Researcher: The target is transcription elongation factor GreA from Eubacteriales.

Target sequence: MYNYLTKEAIDKLKEEIEHRKVVVRRKINEDLKEARAQGDLSENFEYKAAKRDRAHNESRIRYLEKMIRTAKIIKDTISEDQVGIGKTVYLKFPKEKESEAFNIVTTIEADPMNNKISIESPLGSAIYKHTSGDRVAVKSPEGQYYVEIEGVE

Starting minibinder: SEEEEIRELLRRLRSPDREEGIDAAVYLFFRLAGVPPSPPRADAFRALLRQMDPEEGFFFLWDEVERIRAQ

A model of the two together, with the target as the first chain:
């Protein structure tokens, strides 16, 4: 498994880490302090929510630091008509009448429900460097399927 | 039943087999969010979760469910 990032993505991760350490952590500490000040309600939902937020923030910081530490810089030359990071790709799936637009992104930017897929996913890796008109097989744990690349922008 | 299916998925989520846990997490996400699975989305989620610690994966999926339900 690979963790490819651009220099720009790494810079954005560093900014998020700093924000989470300086701003978000401080806010959560204030929320915990306020929840405790409510007296015998220390077992209340506000206290539990603040503790959950702290766990989430610390987990996110650890994850982002790991992504930077293990990152490999993407240096591939991608032509204007090739699928690569930063492109919008129009894909037609079997049994679909119309194509769907996908944004090709780095792993940390992935958002599958909004069609932002990384080049490390099965779909992303299969179509990487392909051009409009190509029909590409995608290998999945659930079986193989094909997609047609109808456009790259 | 739906409750029994969810209970089985929760059992698999605790599996020492990392891939079994990831697969269970993806199925739980689709069921809880009310979104029909599709091979490209299921694969994309599995690929993303493989790079996360289990705790970060849990928070990521939880936030995603909340976001979809708020729509």
């Amino acid at each position: 498994m690979y963790n490819y990032l651009t220099k720009e993505a790494i810079d954005k991760l560093k900014e998020e880490i700093e924000h989470r350490k300086v701003v978000v952590r401080r806010k959560i500490n204030e929320d915990l302090k306020e929840a405790r000040a409510q007296g015998d309600l220390s077992e209340n939902f506000e206290y539990k929510a603040a503790k959950r937020d702290r766990a989430h923030n610390e987990s996110r910081i650890r994850y982002l630091e790991k992504m930077i530490r293990t990152a490999k810089i993407i240096k591939d030359t991608i032509s204007e008509d090739q699928v690569g990071i930063g492109k919008t790709v129009y894909l037609k799936f079997p049994k679909e009448k119309e194509s769907e637009a996908f944004n090709i992104v780095t792993t940390i930017e992935a958002d599958p429900m909004n069609n932002k897929i990384s080049i490390e996913s099965p779909l992303g890796s299969a179509i990487y460097k392909h051009t409009s008109g190509d029909r590409v097989a995608v290998k999945s744990p659930e079986g193989q399927y094909y997609v047609e690349i109808e456009g790259v922008e | 039943s739906e409750e029994e299916e969810i209970r089985e998925l929760l059992r698999r989520l605790r599996s020492p087999d990392r891939e079994e846990g990831i697969d269970a997490a993806v199925y739980l996400f689709f069921r809880l969010a009310g979104v029909p699975p599709s091979p490209p989305r299921a694969d994309a989620f599995r690929a993303l979760l493989r790079q996360m610690d289990p705790e970060e994966g849990f928070f990521f999926l939880w936030d995603e469910v909340e976001r979809i339900r708020a729509q």

Modeller: Every structure and effect here comes from computed predictions of the interface, not from measurement.

Researcher: Tell me what D63Q does to affinity for the target.

Modeller: It leaves predicted affinity about the same. The swap removes a negative charge from binder helix 4, but neither version docks reliably, so there are no contacts to compare. The starting design remains the parent sequence.

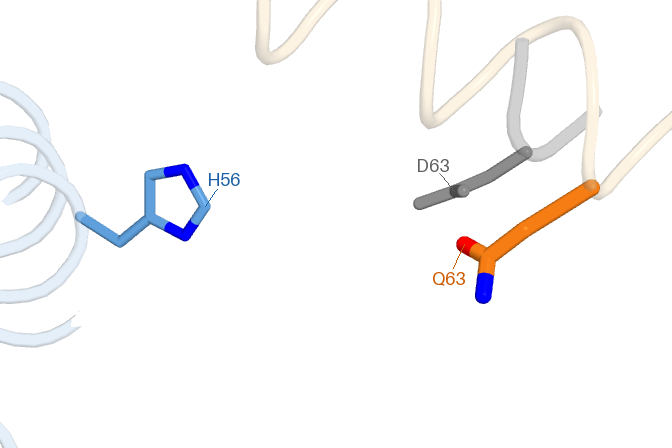
D63Q near target His56, with the old side chain in gray, the new one in orange and target residues in blue. Here and below, any dashes link polar atoms that lie close in one sampled model; some don't hold up in repeat predictions, and the text doesn't count them.

Researcher: Is the A47V variant worth pursuing for binding?

Modeller: Yes, it is predicted to bind better. The binder now settles into a defined position, with Val47 in helix 3 resting against target Glu120 and Ser121. Valine's two extra methyl groups probably fill space that alanine cannot. This becomes the parent sequence.

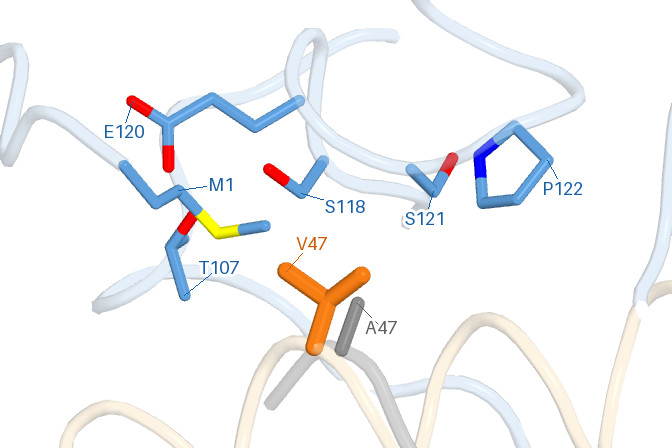
A47V among target Thr107, Glu120, Ser121 and Pro122.

Researcher: So if I introduce E55Q, does binding go down?

Modeller: No, predicted binding holds steady. In helix 4, Gln55 replaces the salt bridge to target Arg62 with a hydrogen bond and still lies against target Ser59. The charge seems dispensable here, but with no gain, Glu55 stays.

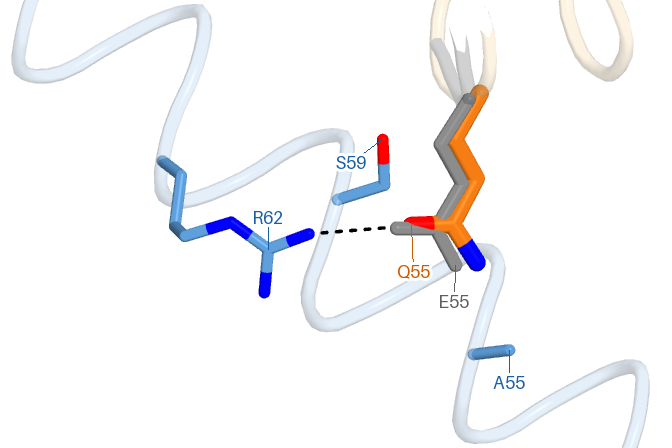
E55Q beside target Ala55, Ser59 and Arg62.

Researcher: What does F45Y+L48M do to affinity?

Modeller: It raises predicted affinity, and both helix 3 swaps carry forward. Tyr45 keeps phenylalanine's contacts with target Pro112 and Met113, while Met48 meets target Ala110 and Pro112, where leucine meets Thr107 and Ala110. Elsewhere, binder Pro39 gains target Tyr145 and binder Phe29 loses Met113. The pair may fit this nonpolar patch better, though neither swap can take the credit alone.

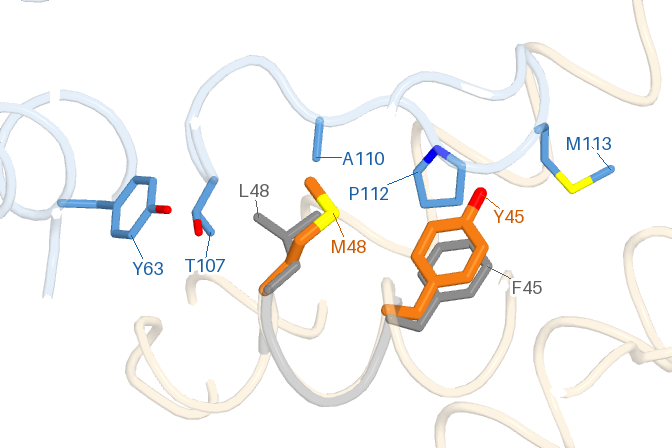
F45Y+L48M with target Thr107, Ala110, Pro112 and Met113.

Researcher: Is R41Q+M48A worth pursuing?

Modeller: No, it is predicted to bind far worse, and it no longer docks reliably. In the parent sequence, Arg41 of helix 3 lies against target Pro112 and Met113 and hydrogen-bonds to Asn115 and the Pro112 backbone, while binder Met48 covers Ala110 and Pro112. Alanine may leave that patch bare, but this variant cannot separate the two swaps.

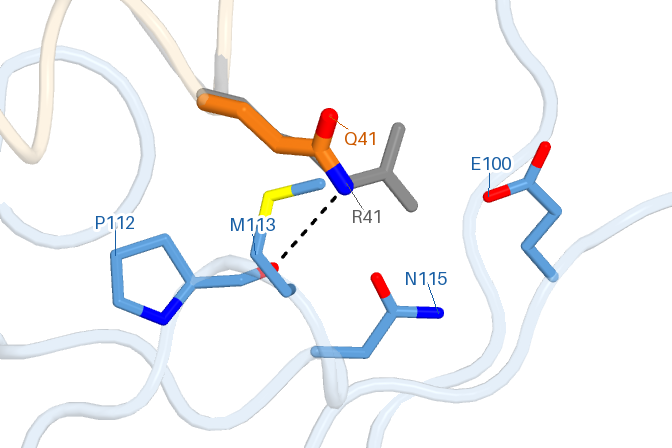
R41Q near target Pro112, Met113 and Asn115.

Researcher: If I introduce M48I, does binding go down?

Modeller: No, predicted binding goes up, and Ile48 joins the parent sequence. It touches the same target residues, Ala110 and Pro112, so its stiffer, branched shape may simply fit them better. Binder Pro39 gains contact with target Glu142, and binder Asp43 with target Ser140, although binder Arg41 and Tyr45 lose Pro112 and Met113 respectively.

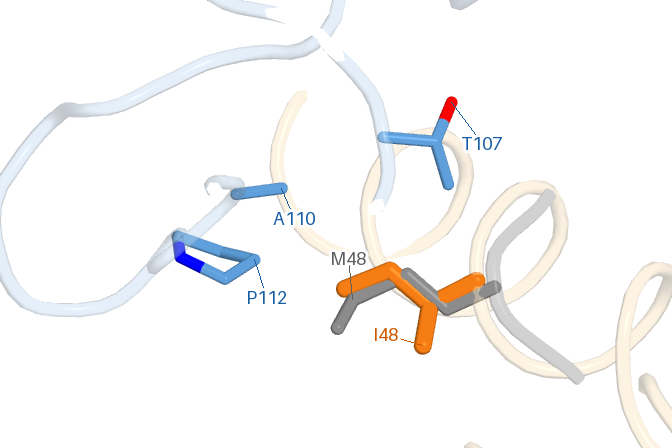
M48I beside target Thr107, Ala110 and Pro112.

Researcher: Tell me what R41K+R67E does to affinity.

Modeller: It lowers predicted affinity sharply. Lys41 keeps target Met113 and adds Pro112, but in helix 4, Arg67's salt bridge to target Asp111 disappears and Glu67 finds no lasting partner. Reversing a charge near an aspartate is the likelier cause, though it isn't isolated.

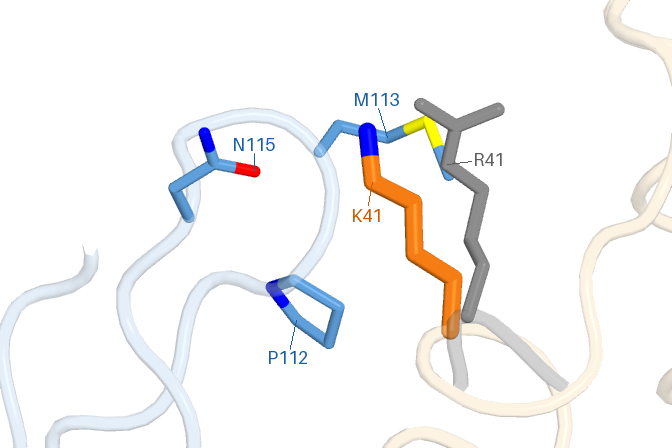
R41K with target Pro112, Met113 and Asn115.

Researcher: Is the R50V+R67S variant worth pursuing?

Modeller: No, its predicted binding is weaker. Arg50 in helix 3 only grazes target Met1, and valine makes no stable contact. Ser67 gives up the salt bridge to target Asp111, which looks like the greater loss, although binder Pro39 and Arg46 also slip off target Glu142 and Pro141.

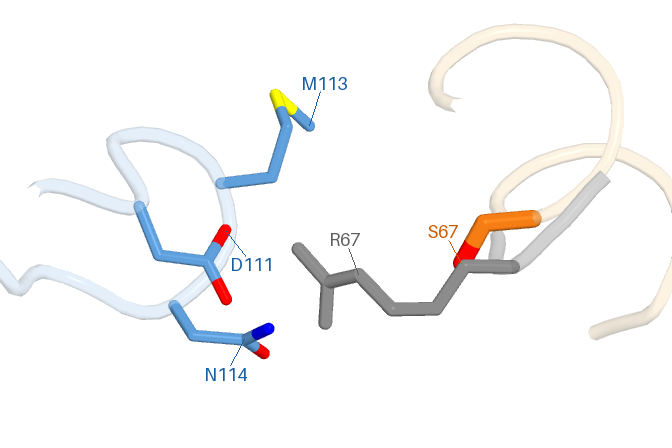
R67S near target Asp111, Met113 and Asn114.

Researcher: So if I introduce E64D, does binding go down?

Modeller: Yes, it drops steeply in the prediction. Either acid at this helix 4 position sits close to the negative charge of target Asp111. Binder Arg41 regains hydrogen bonds, while binder Pro39 and Arg46 again lose target Glu142 and Pro141. These shifts don't explain so large a penalty for one methylene group. Glu64 stays.

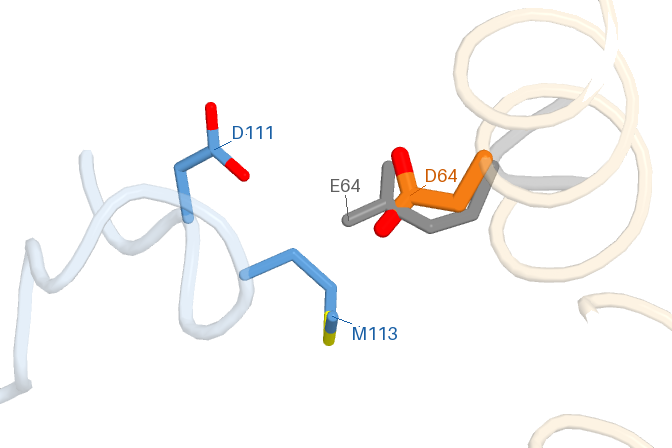
E64D beside target Asp111 and Met113.

Researcher: How does M52Y affect affinity?

Modeller: It lowers predicted affinity a great deal. Met52, in the loop between helices 3 and 4, leans on target Tyr63. Tyrosine keeps that contact and adds a hydrogen bond to target Arg60, but binder Val47 loses target Thr107, and binder Pro39 loses target Glu142 and Tyr145. The rigid ring may push helix 3 out of place.

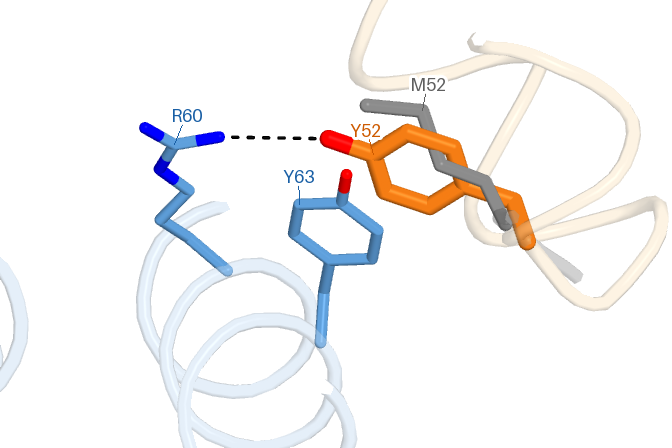
M52Y with target Arg60 and Tyr63.

Researcher: Is D53S+R67A worth pursuing for binding?

Modeller: No, it is expected to bind worse. The binder's loop residue Asp53 pairs with target Arg62, and its Arg67 with target Asp111. Ser53 merely brushes target Lys66, and Ala67 has no steady partner. Binder Glu56 switches its salt bridge from target Arg60 to Lyss66's amino group, apparently without making up the loss. Either swap could be responsible.

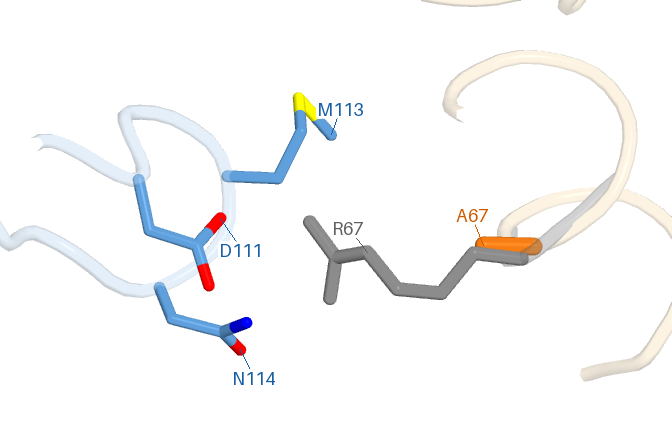
R67A near target Asp111, Met113 and Asn114.

Researcher: If I introduce V47I, does binding go down?

Modeller: Yes, predicted binding drops. In the parent sequence, Val47 nestles against target Thr107, Glu120 and Ser121, whereas isoleucine loses Thr107. Since valine also beats alanine, this site appears to select for size, and more hydrophobic bulk doesn't necessarily help.

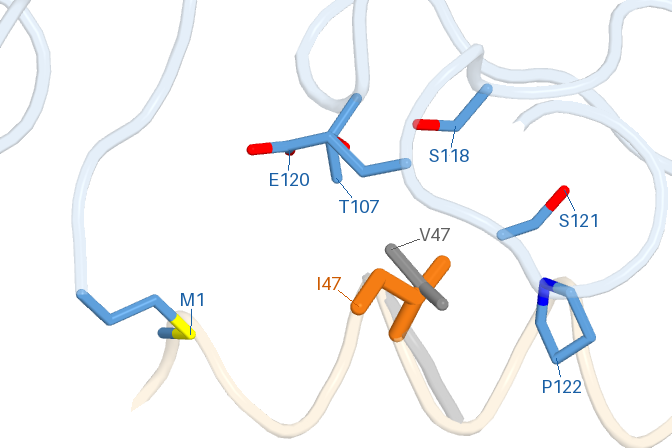
V47I among target Thr107, Glu120, Ser121 and Pro122.

Researcher: Tell me what A42L+A44G does to affinity.

Modeller: It raises predicted affinity, and both helix 3 swaps enter the parent sequence. Leu42 rests against target Glu142, which alanine hardly reaches, while Gly44 retains only a trace of alanine's contact with target Pro112. Binder Arg41 and Tyr45 regain Pro112 and Met113. Leucine may add useful surface, or glycine may let the helix sit closer; their effects aren't separated.

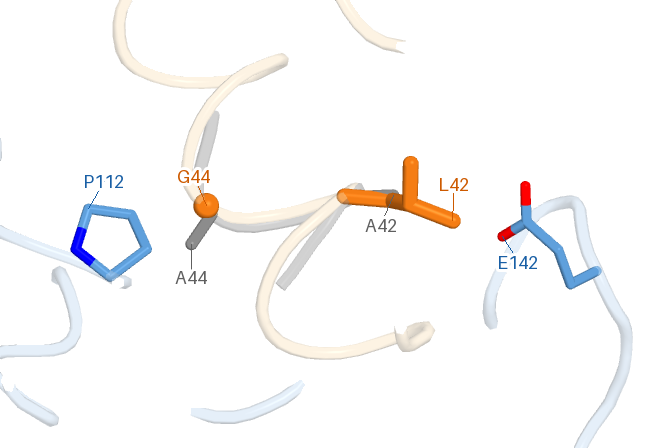
A42L+A44G beside target Pro112 and Glu142.

Researcher: Is R41Q worth pursuing on its own?

Modeller: Not for binding, which is predicted to be about the same, so Arg41 stays. Glutamine keeps target Pro112 and lets go of Met113. That tolerance suggests M48A drives the loss in R41Q+M48A, though the parent sequence differs between the two variants.

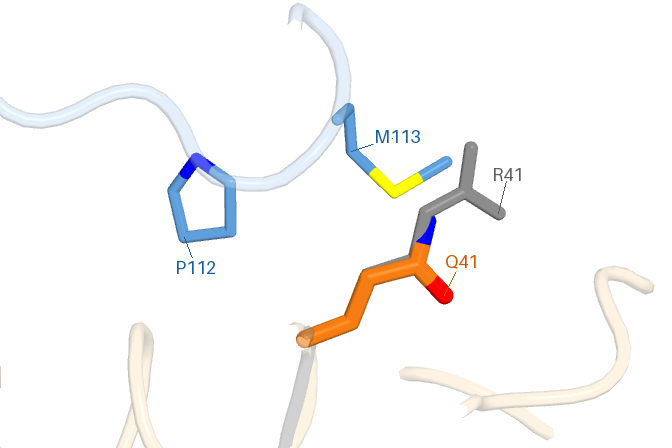
R41Q with target Pro112 and Met113.

Researcher: So if I introduce Y27H, does binding go down?

Modeller: No, it holds steady in the prediction. Tyr27 in helix 2 hydrogen-bonds to target Glu142, which the shorter histidine only skims. That bond seems to contribute little, perhaps because water can replace it. The parent sequence keeps Tyr27.

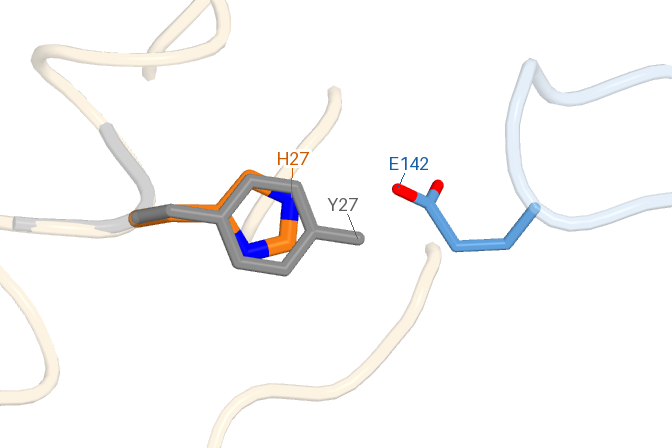
Y27H near target Glu142.

Researcher: What does F30I+L42Y do to affinity?

Modeller: It lowers predicted affinity. Phe30 in helix 2 lies against target Met113, and isoleucine loses that contact. Tyr42 meets target Glu142 as leucine does, but binder Arg46 comes away from target Pro141. The cost could come from losing the aromatic ring against methionine, from extra bulk at position 42, or from both.

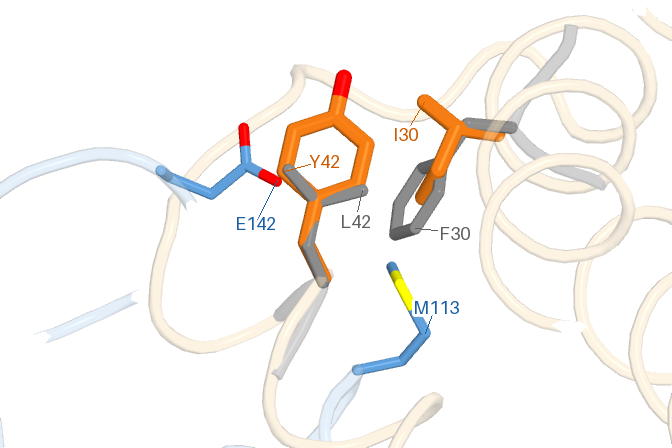
F30I+L42Y beside target Met113 and Glu142.

Researcher: Is the F60Y variant worth pursuing?

Modeller: Not for binding; the prediction is essentially unchanged. Phe60 in helix 4 has no stable target contact, and tyrosine only just reaches target Ala110, probably too lightly to matter. Phe60 stays.

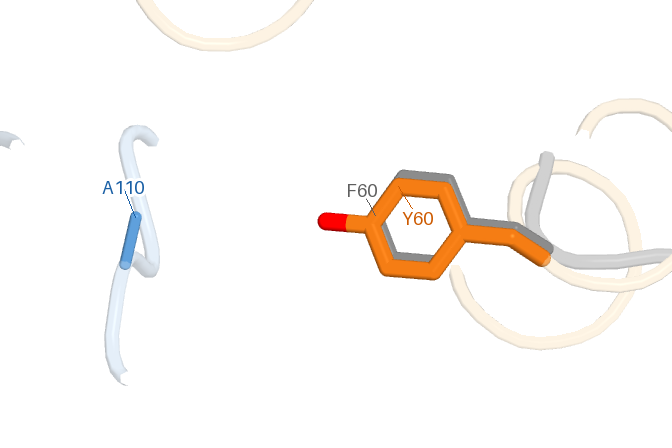
F60Y near target Ala110.

Researcher: If I introduce I48D, does binding go down?

Modeller: Yes, predicted binding falls drastically, and the binder can no longer be placed with confidence. Ile48 covers target Ala110 and Pro112. Aspartate would have to shed water to sit against nonpolar side chains that cannot balance its charge, which likely explains the loss.

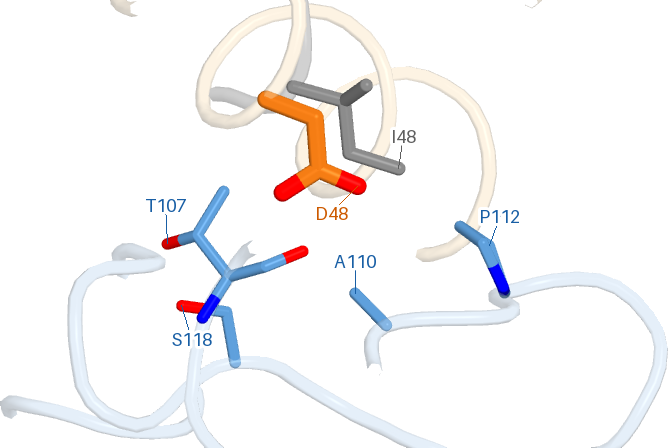
I48D laid onto the parent sequence's pose, with target Thr107, Ala110, Pro112 and Ser118.

Researcher: Tell me what E56S does to affinity.

Modeller: It leaves predicted affinity about where it is. Glu56 in helix 4 touches target Ser59 and Tyr63 and makes backbone-mediated hydrogen bonds with both. Serine has just a hydrogen bond to the Ser59 backbone, so the long acidic side chain appears optional. The swap isn't kept.

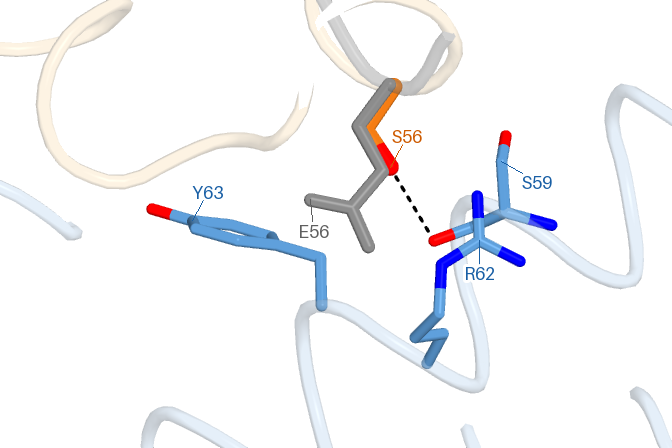
E56S with target Ser59, Arg62 and Tyr63.

Researcher: Which design comes out best overall?

Modeller: The one carrying A42L+A44G+F45Y+A47V+L48I relative to the start, all in helix 3. It is predicted to bind far better than the starting design, with a confidently modelled interface.

Final sequence: SEEEEIRELLRRLRSPDREEGIDAAVYLFFRLAGVPPSPPRLDGYRVILRQMDPEEGFFFLWDEVERIRAQ

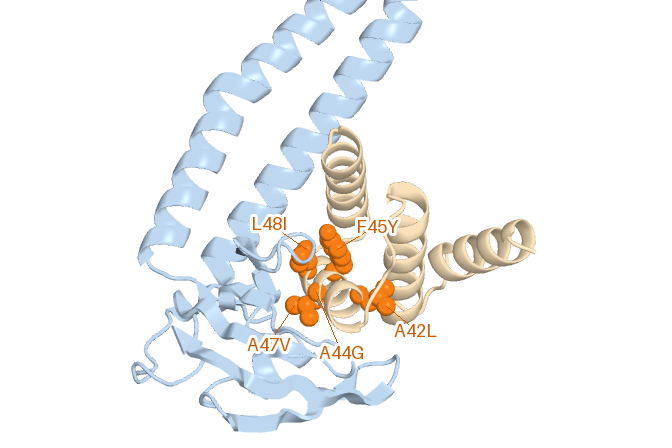
The whole final complex, with the target in pale blue, the binder in pale orange and side chains that differ from the start as orange spheres.

Researcher: What does this target want from a binder?

Modeller: The predictions favor closely fitted nonpolar side chains on helix 3: valine at 47 against target Thr107, Glu120 and Ser121, and isoleucine at 48 over target Ala110 and Pro112. Around these, they favor binder Phe30 and Tyr45 as aromatics on target Met113, binder Leu42 against target Glu142, and a tiny Gly44 in the helix, though that evidence comes from paired swaps.

Beyond helix 3, they favor a flexible methionine at binder position 52 against target Tyr63, glutamate at 64, and arginine at 67 to pair with target Asp111. Every variant lacking Arg67 fares worse, but each carries another swap too. Binder positions 27, 41, 55, 56 and 60 tolerate the single swaps tried.

The changes to avoid are aspartate, and probably alanine, at 48, alanine or isoleucine at 47, tyrosine at 52 and aspartate at 64. In these predictions, a single carbon at a sensitive position can matter more than a hydrogen bond at a tolerant one.